The starting design is a 119-residue nanobody set against an actinomycete protein containing an AsnC/Lrp-type transcription regulator ligand-binding domain. All structures and binding effects here come from computer models, not from measurements.

Target: MILGYHARIDPSMIGRAFEVHVEFELADQGKDTVEAFEAALVAFEQVVEARRMFGRPDYLALVAVADLPTYEQFMTRQLMALPGLGRLQSRFAMKTIKSEILST

Starting nanobody: QVKLEESGGGLVQAGRSLRLSCAASEHTDGIKVMGWFRQAPGKERESVAVIVWSSGRASYADSVKGRFTISRDNAKKTLYLQMNSLKPEDTAVYYCAAIRGRKGKGWSWGQGTQVTVSS

Computed backbone of the complex, before any changes:
Amino acid sequence: MILGYHARIDPSMIGRAFEVHVEFELADQGKDTVEAFEAALVAFEQVVEARRMFGRPDYLALVAVADLPTYEQFMTRQLMALPGLGRLQSRFAMKTIKSEILST
Amino acid sequence: QVKLEESGGGLVQAGRSLRLSCAASEHTDGIKVMGWFRQAPGKERESVAVIVWSSGRASYADSVKGRFTISRDNAKKTLYLQMNSLKPEDTAVYYCAAIRGRKGKGWSWGQGTQVTVSS
Repeated sequence: MILGYHARIDPSMIGRAFEVHVEFELADQGKDTVEAFEAALVAFEQVVEARRMFGRPDYLALVAVADLPTYEQFMTRQLMALPGLGRLQSRFAMKTIKSEILST
Repeated sequence: QVKLEESGGGLVQAGRSLRLSCAASEHTDGIKVMGWFRQAPGKERESVAVIVWSSGRASYADSVKGRFTISRDNAKKTLYLQMNSLKPEDTAVYYCAAIRGRKGKGWSWGQGTQVTVSS
């Protein structure tokens, strides 16, 4: 048994090789809508990280899927219907220069 | 997890209406969001409408705005979808879905109900 070991799974092995940073801005920031947005966002398995930000954007998420067509379908069919959403913008990395896992 | 049962699907003529229902049972405390999704043959599942459970505030896909109305009865833990002015393009299996709390492990899904719109 490996207790306390933090394994890193190769994302391509589970169809998660394609990562997108997604910016969200809410049009409706009532308390119930914010709670519903956050609950719905983090419930998607494709969303591997989500943060509420000071300033803009209101939220920054990391989405991991198999490829760009899969991301496009996920974004248009599921993310764009999130409660209270005003704006969604997808950001794609041109190149990864350094990468460290800060909370492992 | 939340147990979800959809009903009200069927075959209808274009331009007519249907009302879908979804009864939630088991572990219904803590539901934050419910919604309707649909999946047409050969296509990916897509959101139709979602509702913030506590407030009743709704969000809709552009393709159904003005035609479909999501609503809920908090006392009965039942979600509804009123579908007016149905089009053949609305033909799909409709799924009820629910989320409990921020740390949920994903959407809970019903078995689905078929809606077929003939021209």

Numbering runs sequentially along each chain, without an antibody scheme. The binding loops (CDRs) lie along the target helix bearing Asp32, Ala36, Ala39, Ala40 and Ala43. CDR2 also reaches the target's Asp28 and Pro83, while the framework holds its Arg77. Each design modifies the best one so far, the incumbent.

## Design 1

Problem: In CDR2, Val50 rests on the target's Pro83 and Arg57 forms a salt bridge with its Asp28. What happens with leucine in place of Val50 and methionine in place of Arg57?

Solution: The pair is predicted to boost binding and becomes the incumbent. Leu50 only grazes the target, but Met57 lies against its Thr33 and Pro83. The binder's Val52 also reaches Pro83, and its Ser59 hydrogen-bonds to the target's Ala81 backbone. These gains may outweigh the lost salt bridge.

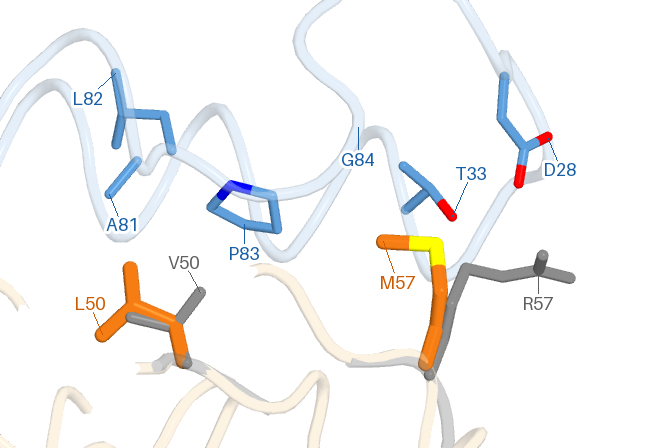
Leu50 and Met57 near target Asp28, Thr33 and Pro83, with old side chains gray, new ones orange and target residues blue. These views use one predicted model apiece and draw its polar contacts as dashes; the discussion ignores those that don't recur across predictions.

## Design 2

Problem: Ser55 brushes the target's Asp32, Ser59 bonds to its Ala81, and CDR3's Ile99 covers its Ala39 and Ala43. How do lysine, threonine and leucine fare in their respective places?

Solution: The design is far less likely to bind, by the model. No reliable arrangement emerges, so the cause is unclear.

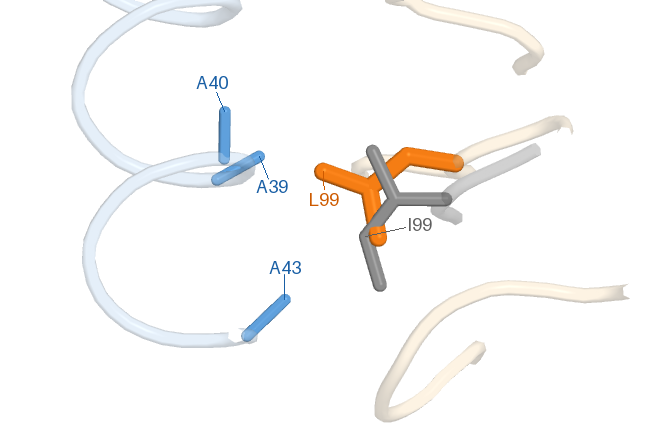
Leucine in place of Ile99, beside target Ala39, Ala40 and Ala43.

## Design 3

Problem: Val52 touches the target's Asp32, Ala36 and Pro83. What about lysine in place of Val52, with valine in place of the hydrogen-bonding Ser59?

Solution: This is predicted to be very harmful, leaving the binder without a dependable position. A long, charged lysine may fit poorly here, and valine lacks serine's hydroxyl.

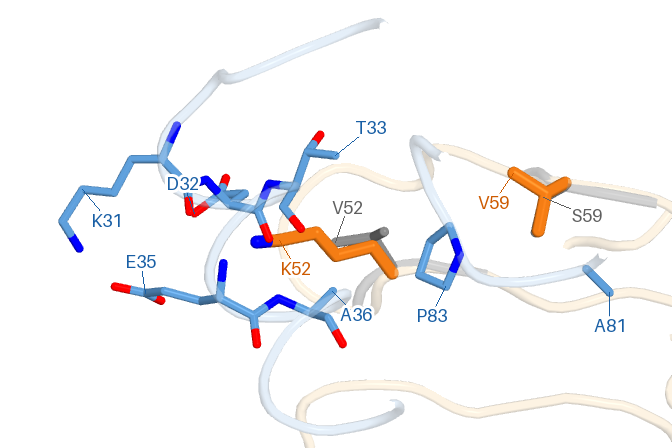
Lys52 and Val59 overlaid on the incumbent's pose, near target Asp32, Ala36 and Ala81.

## Design 4

Problem: CDR1's Val33 sits on the target's Ala36, as does Val52. What follows from tyrosine in place of Val33 and methionine in place of Val52?

Solution: Predicted binding weakens sharply, and the model cannot place the binder with confidence. Either larger side chain could crowd the helix.

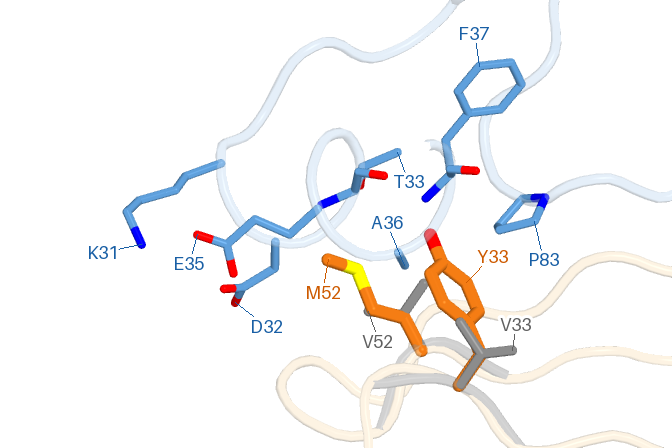
Tyr33 and Met52 overlaid on the incumbent's pose, around target Asp32 and Ala36.

## Design 5

Problem: Ser55 skims the target's Asp32, and Ile99 meets its Ala39 and Ala43. What do arginine in place of Ser55 and tyrosine in place of Ile99 do?

Solution: A weaker binder is expected. Arg55 gains a salt bridge to Asp32, and Tyr99 touches the target's Ala39 and Val42. But the binder shifts, its Lys32 losing a salt bridge to target Glu35 and its Val33 leaving Ala36. Tyrosine's bulk may be responsible.

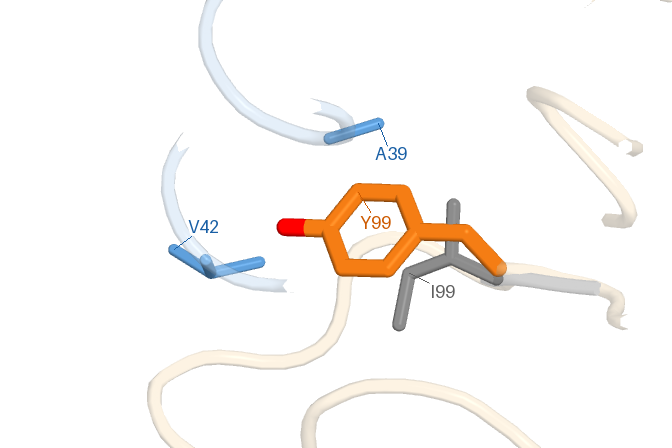
Tyr99 near target Ala39 and Val42, with the old binder overlaid on the new pose.

## Design 6

Problem: CDR2's Ser54 hydrogen-bonds to the target's Asp32. What does asparagine in place of Ser54 change?

Solution: It is predicted to be harmless, with no real gain, so serine stays. Asparagine keeps the bond and leans on Asp32, apparently doing much the same job.

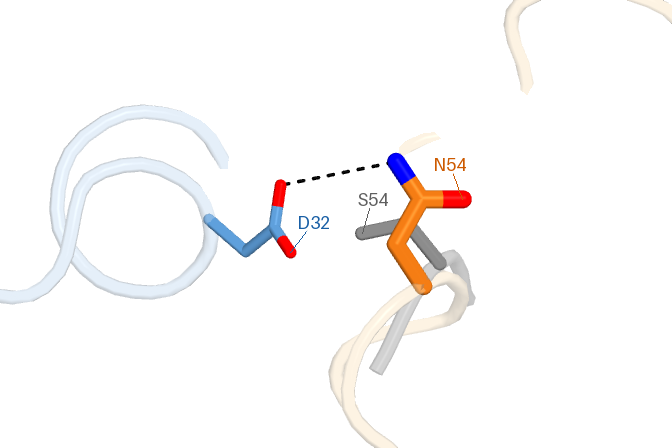
Asparagine in place of Ser54, beside target Asp32.

## Design 7

Problem: Ser59 bonds to the target's Ala81. In CDR3, Arg102 pairs with its Glu38 and touches Val42, while Gly106 grazes its Ala43. What if these binder residues become leucine, lysine and alanine, respectively?

Solution: The trio is predicted to diminish binding greatly, and no convincing complex forms. Leucine cannot make serine's side-chain bond, but any of the three could be responsible.

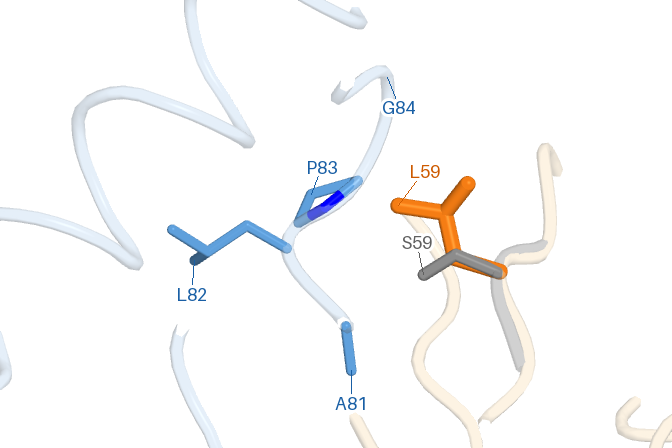
Leu59 overlaid on the incumbent's pose, near target Ala81 to Gly84.

## Design 8

Problem: Ser55 lies near the target's Asp32, and Arg102 pairs with its Glu38. How about aspartate in place of Ser55 and asparagine in place of Arg102?

Solution: A much weaker binder is expected. Asp55 brings negative charge close to Asp32, and Asn102 finds no lasting partner. Adding repulsion while removing attraction probably explains the drop.

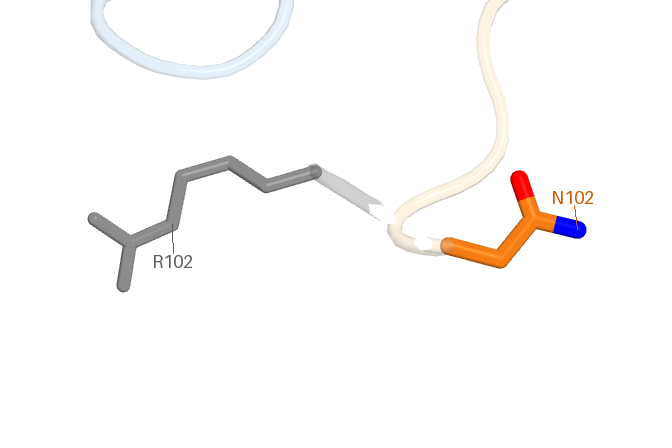
Asn102, with the old binder overlaid on the new pose and no target residue near enough to draw.

## Design 9

Problem: Ser54 and Ser55 face the target's Asp32, and Ser59 its Ala81. What comes of proline, glycine and alanine in their respective places?

Solution: The model makes binding far less likely. Pro54 and Gly55 lose hold of the target, Ala59 scarcely reaches it, and the binder's Trp107 leaves target Phe44. Proline and glycine may reshape the CDR2 turn.

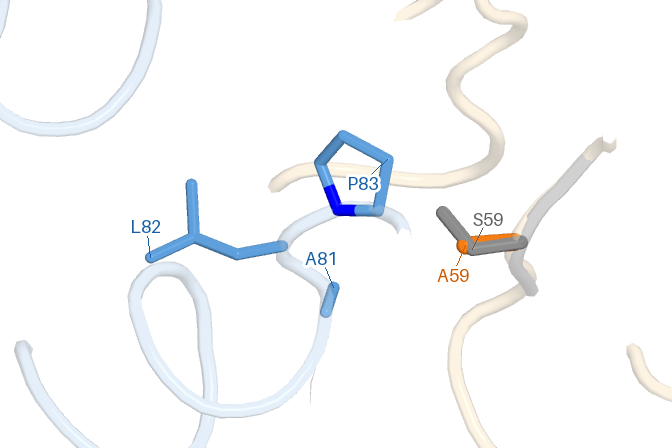
Alanine in place of Ser59, near target Ala81, Leu82 and Pro83.

## Design 10

Problem: Ser54 and Ser59 bond to the target's Asp32 and Ala81, and Met57 touches its Thr33 and Pro83. What about alanine in place of both serines and lysine in place of Met57?

Solution: This is predicted to strengthen binding and becomes the incumbent. Lys57 restores the salt bridge to target Asp28, Ala54 rests on Asp32, and Ala59 on Pro83. Neither serine's bond seems essential, though the credit cannot be divided.

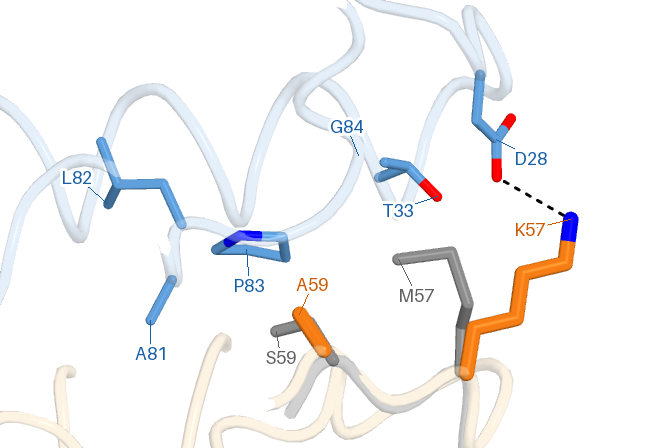
Lys57 and Ala59 near target Asp28, Thr33 and Pro83.

## Design 11

Problem: Val33 contacts the target's Ala36. What is the effect of asparagine in place of Val33?

Solution: This single replacement is predicted to be very harmful, with no trustworthy docking. A polar amide probably suits the helix's alanine face poorly.

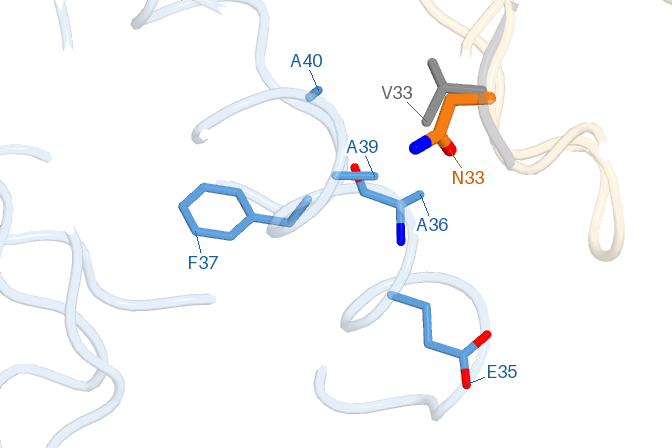
Asn33 overlaid on the incumbent's pose, near target Ala36, Ala39 and Ala40.

## Design 12

Problem: Val52 touches the target's Asp32, Thr33, Ala36 and Pro83, and Ala59 also meets Pro83. How do isoleucine in place of Val52 and proline in place of Ala59 fare?

Solution: They are predicted to weaken binding. Both keep the same partners, so the contacts do not explain the loss.

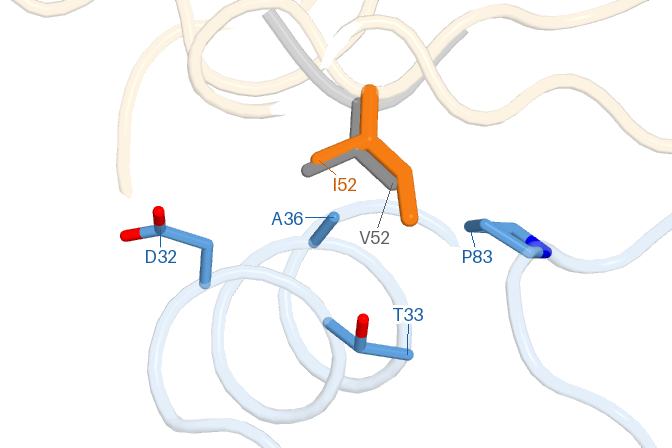
Isoleucine in place of Val52, among target Asp32, Thr33, Ala36 and Pro83.

## Design 13

Problem: Lys57 and Arg102 pair with the target's Asp28 and Glu38, while CDR3's Lys105 has no steady partner. What if they become asparagine, glutamine and arginine, respectively?

Solution: The design is less likely to bind, by the model. Both salt bridges vanish, the probable cause, and Arg105 merely brushes target Ala43.

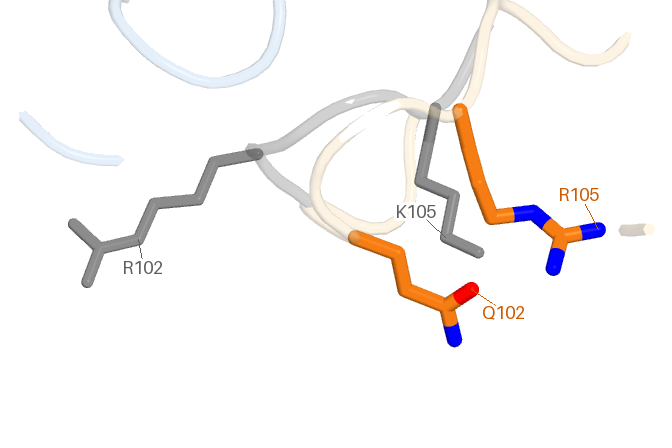
Gln102 and Arg105, with the old binder overlaid on the new pose and no target residue near enough to draw.

## Design 14

Problem: Ile99 lies against the target's Ala39 and Ala43. What happens with alanine in place of Ile99?

Solution: It is predicted to boost binding greatly and is carried forward. Ala99 touches only Ala39, but the binder's Val33 now reaches target Ala39 and Ala40, and its Lys32 settles against target Glu35. Removing bulk seems to let CDR1 sit closer.

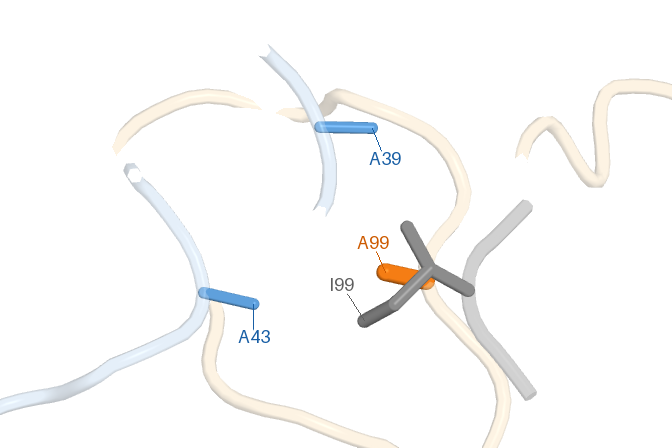
Alanine in place of Ile99, beside target Ala39 and Ala43.

## Design 15

Problem: CDR3's Trp107 spans the target's Ala40, Ala43 and Phe44. What does glutamine in place of Trp107 do?

Solution: Predicted binding diminishes steeply. Glutamine retains only Ala43, suggesting that this nonpolar patch needs the broad aromatic ring.

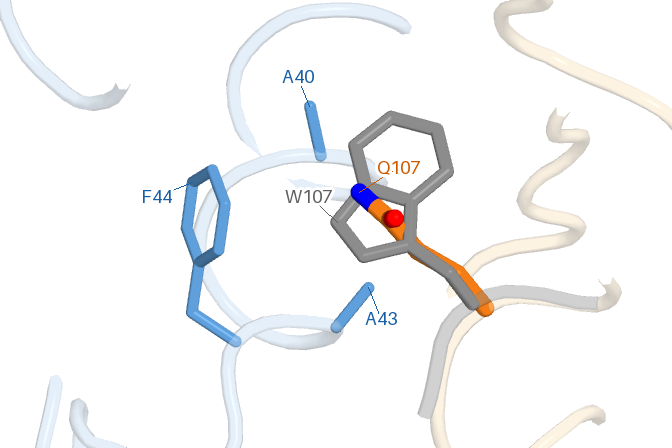
Glutamine in place of Trp107, near target Ala40, Ala43 and Phe44.

## Design 16

Problem: Gly106 makes glancing contact with the target's Ala43. How does serine in place of Gly106 compare?

Solution: Predicted binding is essentially unchanged, and glycine stays. Serine touches Ala43 just as lightly, apparently adding little.

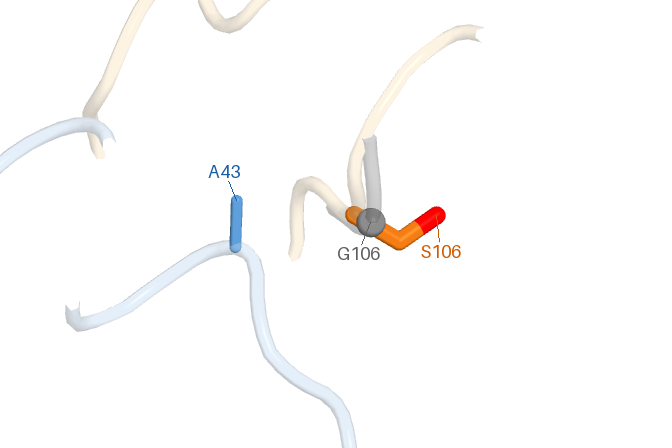
Serine in place of Gly106, beside target Ala43.

## Design 17

Problem: CDR1's Lys32 pairs with the target's Glu35 and, like Ala99, touches its Ala39. What about isoleucine in place of Lys32 and leucine in place of Ala99?

Solution: A far weaker binder is expected, and its placement is uncertain. Isoleucine cannot form the salt bridge, and leucine may bring back crowding.

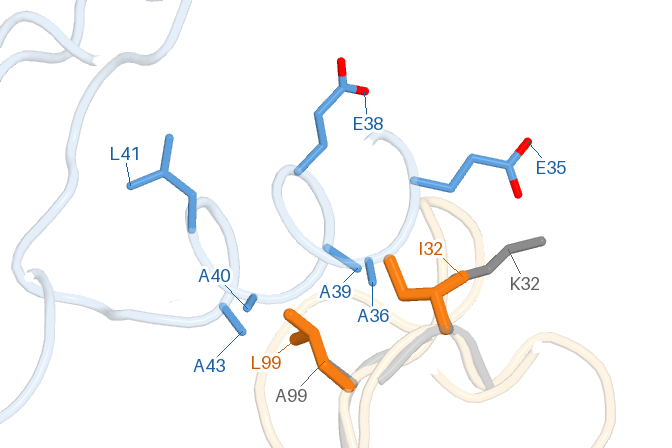
Ile32 and Leu99 overlaid on the incumbent's pose, near target Glu35, Ala39 and Ala43.

## Design 18

Problem: Leu50 and Ala59 both rest on the target's Pro83. What follows from phenylalanine in place of Leu50 and serine in place of Ala59?

Solution: The pair is predicted to be helpful and is kept. Phe50 spreads across the target's Ala81, Leu82 and Pro83, and Ser59 regains its bond to Ala81. Framework Ser47 adds a bond to target Gln78, while framework Glu44 loses one to Arg77. Fuller coverage of the loop plausibly explains the gain.

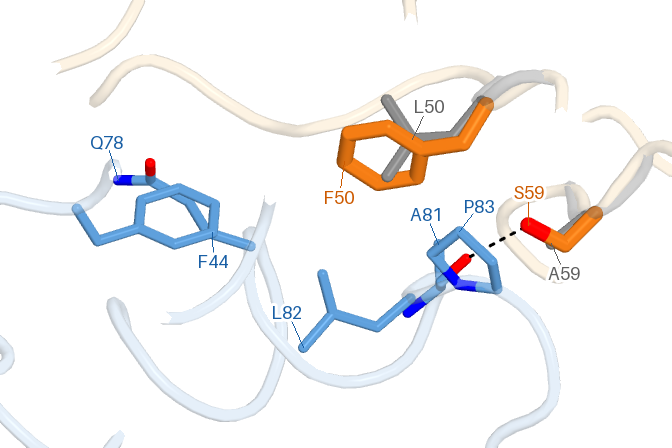
Phe50 and Ser59 near target Gln78, Ala81, Leu82 and Pro83.

## What this target wants

Design 18 is the best overall, predicted to bind far better than the start through a confidently modelled interface. It differs from the start at Phe50, Ala54, Lys57 and Ala99.

Final nanobody: QVKLEESGGGLVQAGRSLRLSCAASEHTDGIKVMGWFRQAPGKERESVAFIVWASGKASYADSVKGRFTISRDNAKKTLYLQMNSLKPEDTAVYYCAAARGRKGKGWSWGQGTQVTVSS

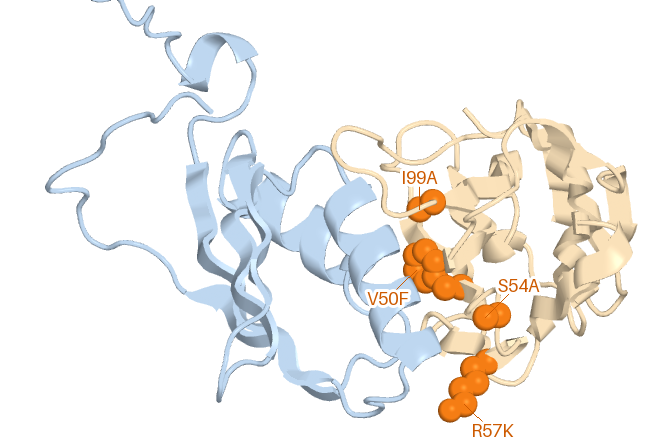
The final complex, with the target pale blue, the binder pale orange and side chains that differ from the start as orange spheres.

The predictions favor compact, nonpolar binder residues along the target's alanine-rich helix: Val33, Val52 and especially Ala99. They favor aromatic rings nearby, with Trp107 over target Phe44 and Phe50 over the Ala81 to Pro83 loop, though Phe50 is tested only together with Ser59.

Positive charge suits the target's acidic edge, where the binder's Lys32 meets Glu35 and its Lys57 meets Asp28. Framework residues 45 to 47 hold the target's Arg77 and Gln78. Binder positions 54 and 106 tolerate modest changes.

The clearest things to avoid, by the model, are polar replacements for Val33 or Trp107 and bulk at binder position 99. Combined replacements also argue against enlarging Val52, putting an acid beside the target's Asp32, or removing Arg102's charge.